# Refining a nanobody against odorant binding protein 14

The target is odorant binding protein 14 from Opiinae: MVKYMLNAVVLFCLMGYLSAGEIPQEFKEVAGDIPKSCIAETGVTVDLIERARTGDLAEDGNLKCYLKCIMVNLGMISEKGLNFEKMIEMVQADMKDLAKQLSTTCKDIKPNAEGDQCQLAFDFMKCFYKGFPNDFFVL

The starting nanobody, numbered sequentially rather than by an antibody scheme, is: EVQLVESGGGLVQPGRSLTLSCAASGFTSSILMMGWYRQAPGKQRELVAAILGQVEKYADSVKGRFTISRDNAKNSIYLQMNSLRPEDTALYYCAAVVRRGGFSSYWGQGTQVTVSS

Backbone model:
């Protein structure tokens, strides 16, 4: 039992470090084209995206539209708004509990009167971070 | 614990088809991405095909011949390999990326595909 205390401290530090940082190479190989395309479309700075990955969601129009672009590419936003049914359908069976919790917790995130989908995406990501910070991520 | 189990490999003649399967089990967190990688003797492991959300990505060398698909009810992905060539000979691995506090990658043991006369 005592020997596991030292190992737990090391593992805790490594887990904290890994959560702060590294997207696996396998993920980058598959996902990388989507962020690149969305950066080109919106003009968002990489600094703002990196800040967003830590939960620091700047009130920047280009960042908001970047998040919208990502969510559209993944099928999470359509012309009718947030598509929670599609989110649940798209995930593996083991992810369905998180998807259901997001749809319950963040169900009141709606388009504003102008139908601004960039703001919609941004509001959703704020709700996601607030409710589920350990599952939160930004491409 | 997450386990990935591949099946469906074998010896086939050039021009024929195979379907690989990968079943995921033993997990408590979101699987963000699943995919197929392959490694031929003396070569680096390379992406073959992967699914991230609605997006499917393919290596150029297999585009138009291979199709990845997903069955969420069985927590499985498949690789339909058509028009197989000798250069497709490799050990094919299933991989998954999981989000749980951080990111983690998981790999199967691999299934051998050999394309030869």

All structures and binding effects here are computed predictions, not experimental measurements.

## Round 1: Arg99Tyr

Binder Arg99, in CDR3, rests against target Asp135 and Phe137 and hydrogen-bonds to the backbone of Phe136. Against the starting design, the Arg99Tyr variant roughly ties on predicted affinity and is not kept. Tyrosine loses the hydrogen bond but lies against target Phe136 and Phe137, so aromatic packing may compensate.

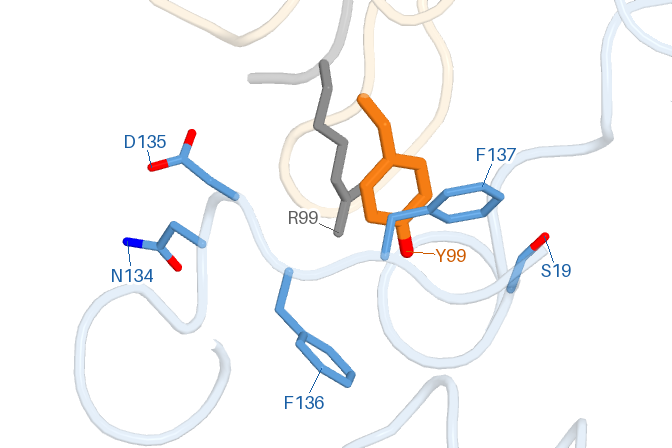
Arg99Tyr near target Asp135, Phe136 and Phe137, with the old side chain gray, the new one orange and target residues blue. Throughout, dashed lines are the polar contacts of just the one model drawn; the discussion ignores those that don't recur across predictions.

## Round 2: Arg99Lys and Ser105Thr

Arg99 now changes alongside CDR3's Ser105, which hydrogen-bonds to target Glu26. The predicted outcome for target engagement is an improvement, making this the running best. Lys99 retains the bond to target Phe136, while Thr105 both bonds to and presses against Glu26. Threonine's extra methyl may help, though the two replacements are not separated.

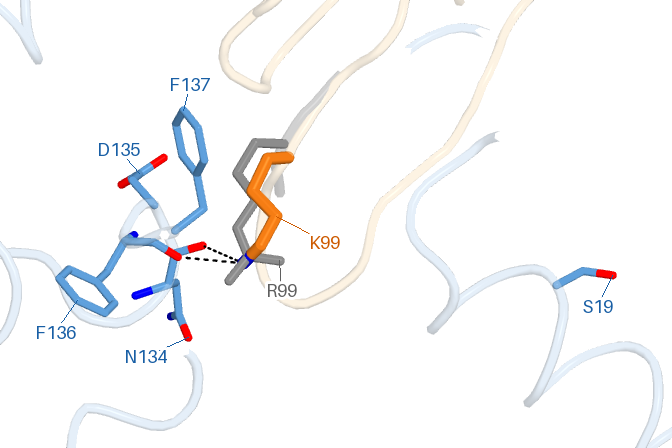
Arg99Lys beside target Asp135, Phe136 and Phe137.

## Round 3: Ile31Trp and Leu52Ile

CDR1's Ile31 touches target Gln92, and CDR2's Leu52 nestles among target Phe27, Val30, Ala31 and Leu74. With these replacements, the modelled interaction is severely undermined, and both are dropped. No reliable bound arrangement emerges. Tryptophan's bulk or isoleucine's branching near the backbone could be responsible.

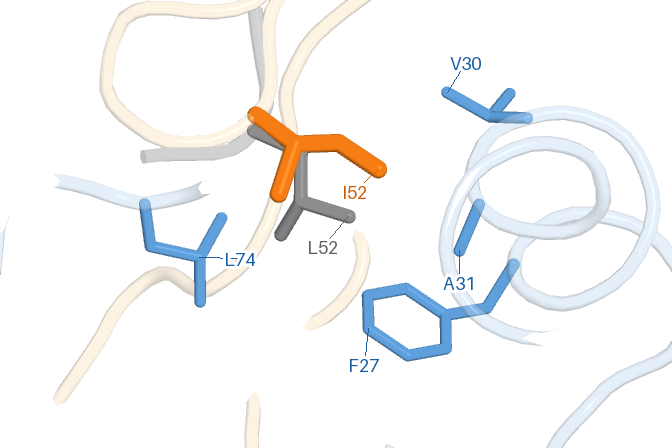
Leu52Ile with target Phe27, Val30, Ala31 and Leu74.

## Round 4: Met33Trp and Leu52Met

CDR1's Met33 lies against target Glu26, Phe27 and Val30, sharing the last two with binder Leu52. This variant is predicted to bind far more weakly than the running best and is discarded. Trp33 keeps the same partners, but Met52 reaches only target Phe27. Either lost packing at 52 or crowding at 33 could explain the decline.

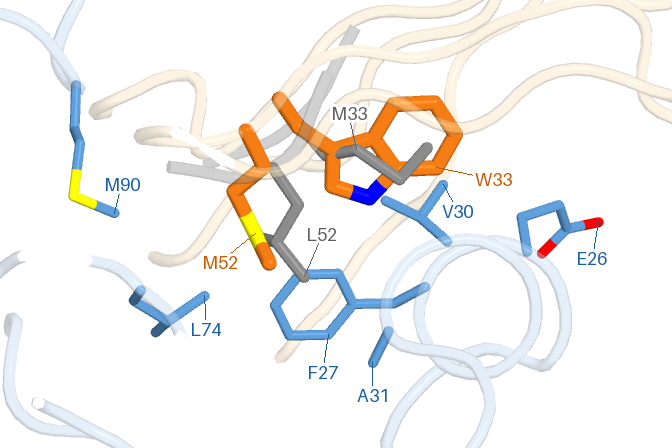
Leu52Met and Met33Trp with target Glu26, Phe27, Val30 and Leu74.

## Round 5: Met33Trp

Binder Met33, on the target helix bearing Glu26, Phe27 and Val30, now changes alone. Against the running best, the Met33Trp variant loses heavily on predicted affinity and is rejected. It cannot be placed on the target with confidence. Tryptophan here is thus damaging by itself, probably because its rigid rings need too much room.

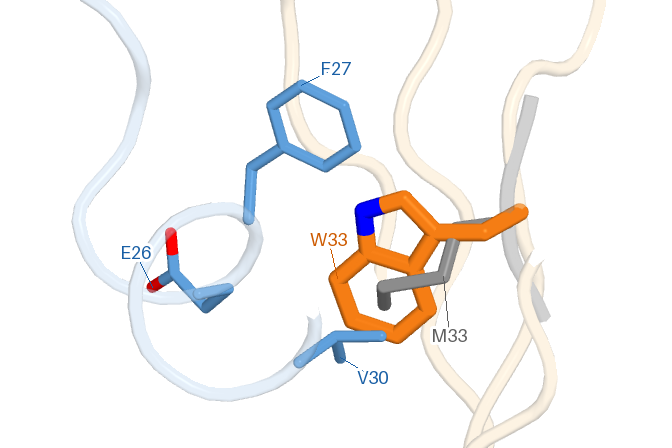
Met33Trp with target Glu26, Phe27 and Val30.

## Round 6: Phe27Gly and Arg100Ser

The binder's own Phe27, in CDR1, grazes target Asp94, while CDR3's Arg100 forms a salt bridge with target Asp135. The computed outcome for engagement is a loss, so neither replacement stays. Neither new residue holds a steady contact, although binder Thr28 picks up Asp94. The missing charge pair is a plausible cause, but glycine may also loosen CDR1.

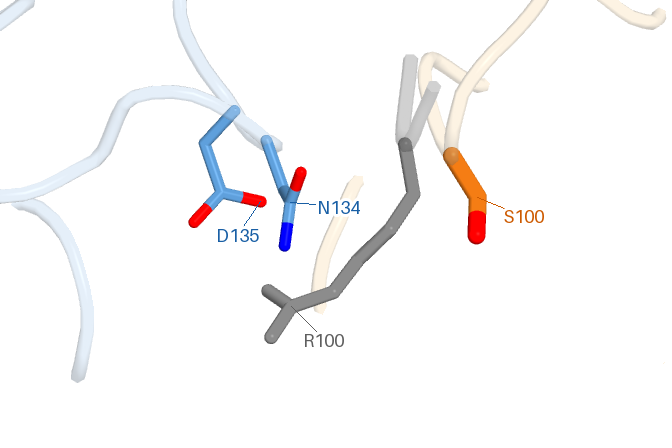
Arg100Ser near target Asn134 and Asp135.

## Round 7: Phe27Gln and Gly53Ser

Binder Phe27 only brushes target Asp94, and CDR2's Gly53 sits just within reach of target Leu74 and Met90. These replacements greatly weaken the predicted interaction and are set aside. Gln27 finds no lasting partner. Ser53 bonds to the backbone of target Leu74, but binder Gln54 loses its own backbone bond there, suggesting that serine may disturb the loop.

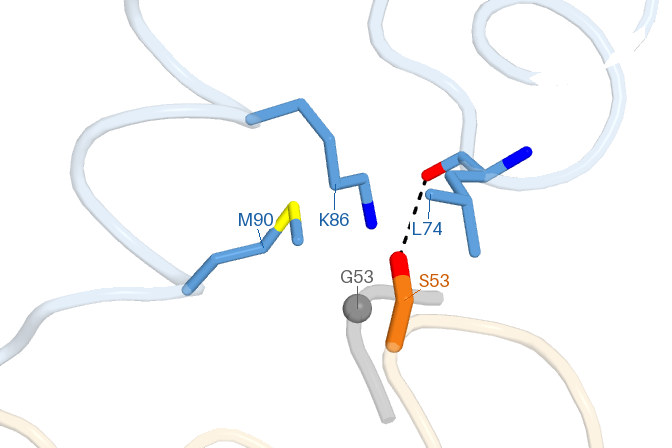
Gly53Ser beside target Leu74 and Met90.

## Round 8: Val97Leu

CDR3's Val97 sits against target Pro24 and Phe27. The Val97Leu binder is expected to bind more weakly than the running best, so valine stays. Leucine touches the same pair, but binder Leu32, Met33 and Leu47 each lose a contact with the nearby target helix. The longer side chain probably nudges the surfaces out of fit.

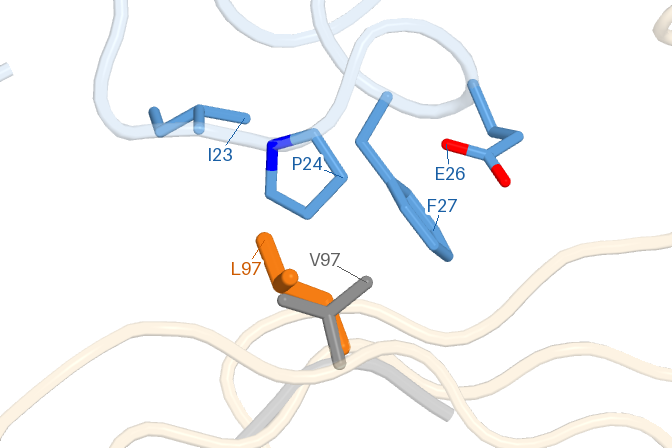
Val97Leu beside target Pro24 and Phe27.

## Round 9: Lys99Ser

Binder Lys99 bonds to the backbone of target Phe136 and leans on Phe137. Against the running best, Lys99Ser loses on predicted affinity and is dropped. Serine still touches Phe137, but the bond disappears, as do binder Arg70's contacts with target Met90. Since tyrosine is tolerated without that bond, serine may simply be too small to offer either reach or compensating packing.

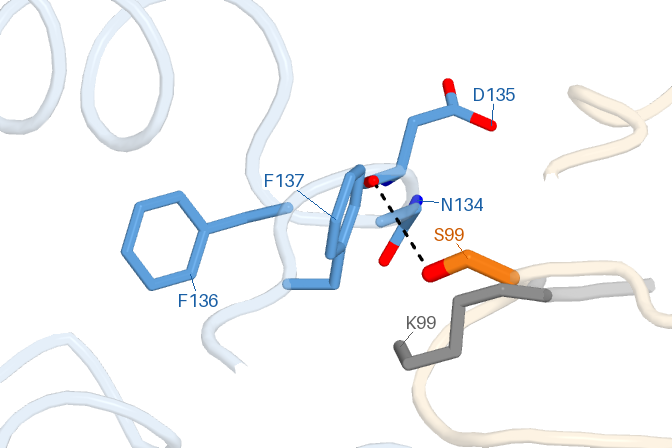
Lys99Ser near target Phe136 and Phe137.

## Round 10: Ala50Leu and Gln54Met

In CDR2, Ala50 touches target Val30, while Gln54 hydrogen-bonds to the backbone of target Val72, Asn73 and Leu74. The predicted outcome for engagement is a large loss, and the running best stands. There is no trustworthy complex to inspect. Leucine may crowd Val30, and methionine cannot reproduce glutamine's side-chain hydrogen bonds, so either could contribute.

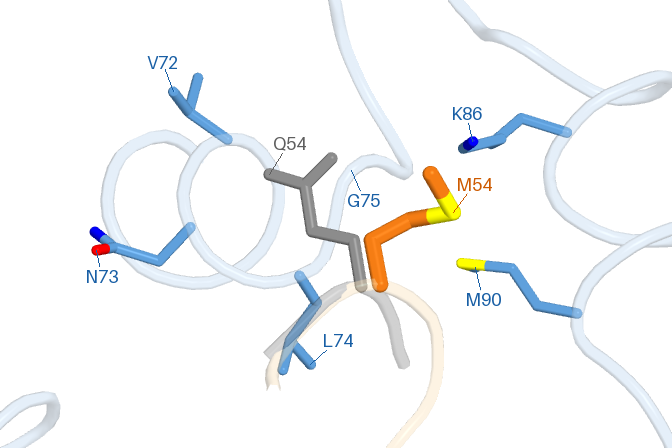
Gln54Met, laid onto the earlier design's pose, near target Val72, Asn73 and Leu74.

## Round 11: Lys99Arg and Thr105Leu

Binder Lys99 bonds to the backbone of target Phe136, and Thr105 bonds to target Glu26. With this pair of replacements, the modelled interaction is badly undermined, and neither is kept. Arg99 preserves its bond, whereas Leu105 only touches Glu26. Because the starting design already accommodates arginine, suspicion falls on leucine, which offers a charged carboxylate no hydroxyl partner.

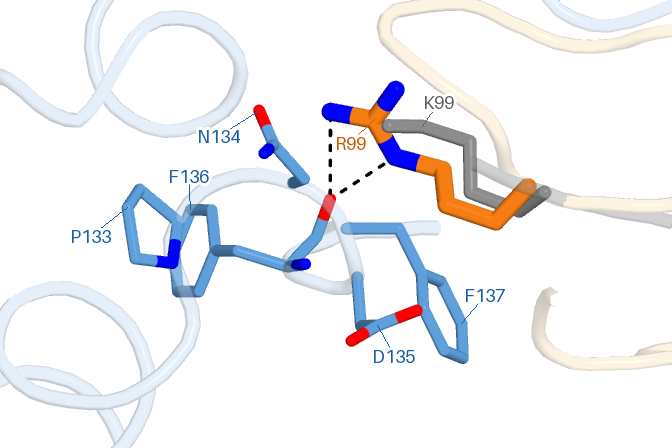
Lys99Arg beside target Asp135, Phe136 and Phe137.

## Round 12: Phe103Trp

CDR3's Phe103 covers target Ile23 and Pro24. The Phe103Trp binder is predicted to bind more strongly than the running best and takes its place. Tryptophan keeps both contacts and adds target Glu22, Phe27 and Phe137. Its broader rings appear to bridge two stretches of the target that lie far apart in sequence.

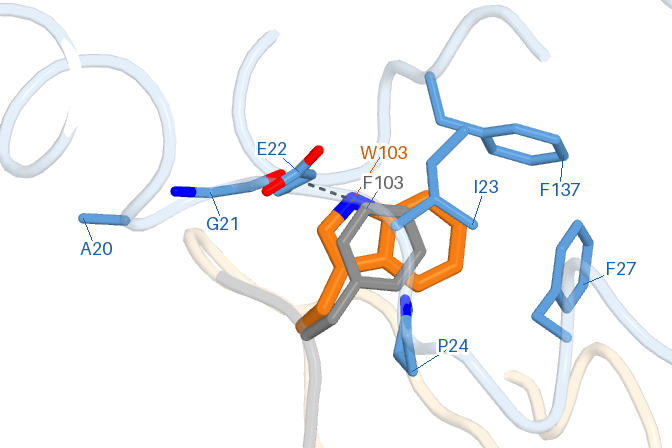
Phe103Trp among target Glu22, Ile23, Pro24, Phe27 and Phe137.

## Round 13: Gly101Tyr and Trp103Val

CDR3's Gly101 shares a backbone-to-backbone hydrogen bond with target Asn134, and Trp103 spans the patch just described. The computed outcome for engagement is a steep loss, so both replacements are discarded. Tyr101 has no stable contact, and Val103 reaches only target Pro24. Losing glycine's flexibility and tryptophan's broad surface may both matter.

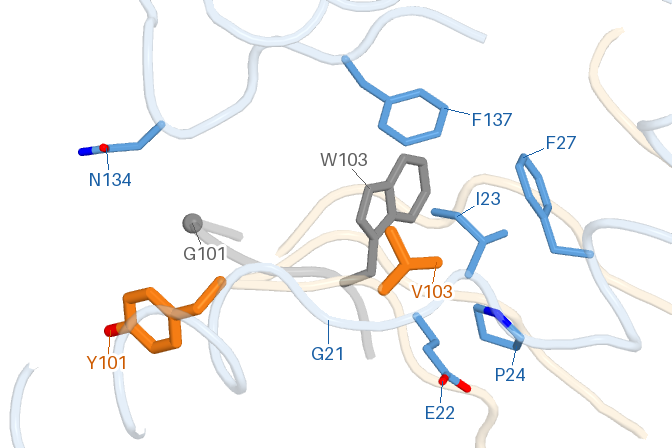
Trp103Val and Gly101Tyr with target Pro24, Phe27, Asn134 and Phe137.

## Round 14: Met33Ser and Val98Thr

Binder Met33 contacts target Glu26, Phe27 and Val30, while CDR3's Val98 has no consistent target partner. With these replacements, the predicted interaction is reinforced, giving a new running best. Ser33 touches only target Phe27, and Thr98 still lacks a partner. Elsewhere, binder Tyr37 bonds to target Glu29 and binder Val55 meets target Ile34, but other contacts vanish. The contacts do not clearly explain the gain; relief of crowding at 33 or an effect of Thr98 on loop shape is possible.

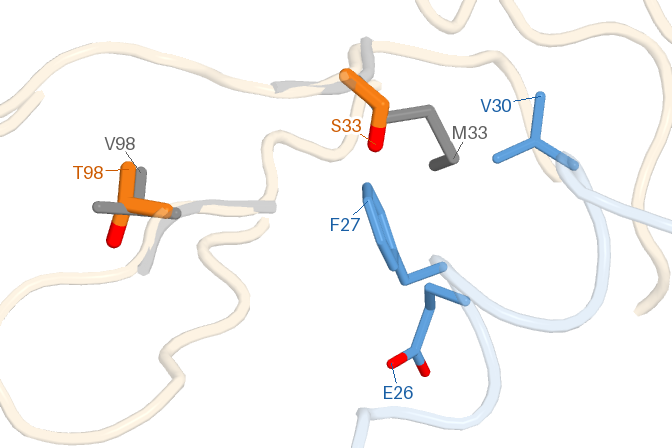
Met33Ser and Val98Thr with target Glu26, Phe27 and Val30.

## Round 15: Gln54Pro and Lys99Tyr

Binder Gln54 bonds to the target backbone from Val72 to Leu74, and Lys99 now bonds to that of Asn134 and Phe136. This variant is expected to bind more weakly than the running best and is not adopted. Pro54 rests on target Leu74 and Met90, and Tyr99 on target Asp135 through Phe137, with none of those bonds left. Tyrosine's earlier tie points toward proline as the cause, though that comparison is with arginine in a different background.

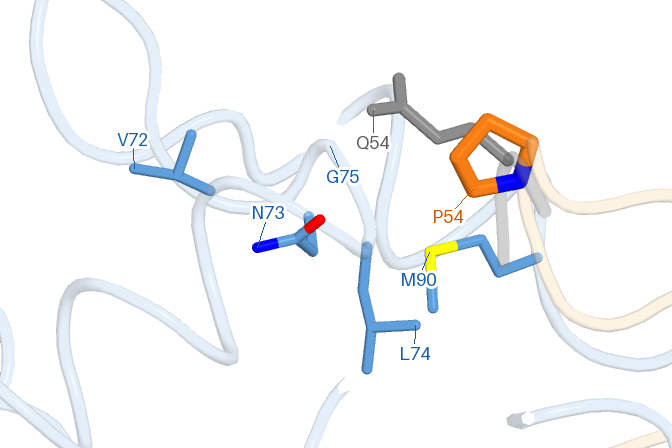
Gln54Pro near target Val72, Asn73, Leu74 and Met90.

## What the predictions favor

The best design overall comes from round 14 and carries Met33Ser, Val98Thr, Arg99Lys, Phe103Trp and Ser105Thr. Its predicted binding is far better than the starting design's, and its interface is modelled with confidence.

Its sequence is: EVQLVESGGGLVQPGRSLTLSCAASGFTSSILSMGWYRQAPGKQRELVAAILGQVEKYADSVKGRFTISRDNAKNSIYLQMNSLRPEDTALYYCAAVTKRGGWSTYWGQGTQVTVSS

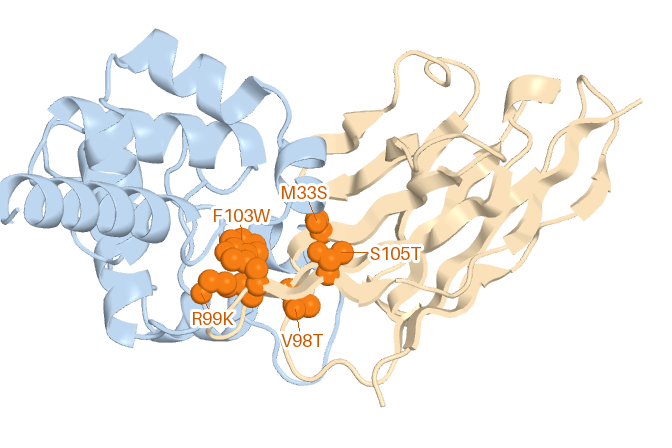
The whole final complex, with the target pale blue, the binder pale orange and side chains that differ from the start as orange spheres.

Around target Pro24, Phe27 and Val30, the predictions favor nonpolar side chains of closely matched size: a broad tryptophan at binder position 103, but a compact valine at 97. Binder Ala50 and Leu52 also cover this surface, though each is changed only alongside another residue. A small serine at 33, paired with Thr98, is preferred to methionine.

The target's polar groups appear to want matching partners on the binder: a hydroxyl at 105 for Glu26, glutamine at 54 for the backbone from Val72 to Leu74, and a positive charge at 100 for Asp135. A long side chain such as lysine at 99, with glycine at 101, suits the target loop around Asn134 and Phe136.

The predictions argue against tryptophan at 33, leucine at 97 and serine at 99. With less certainty, because the evidence comes from paired replacements, they also discourage shrinking 103, adding side chains to the glycines at 53 and 101, and trading the hydrogen bonds at 54 or 105 for nonpolar contact.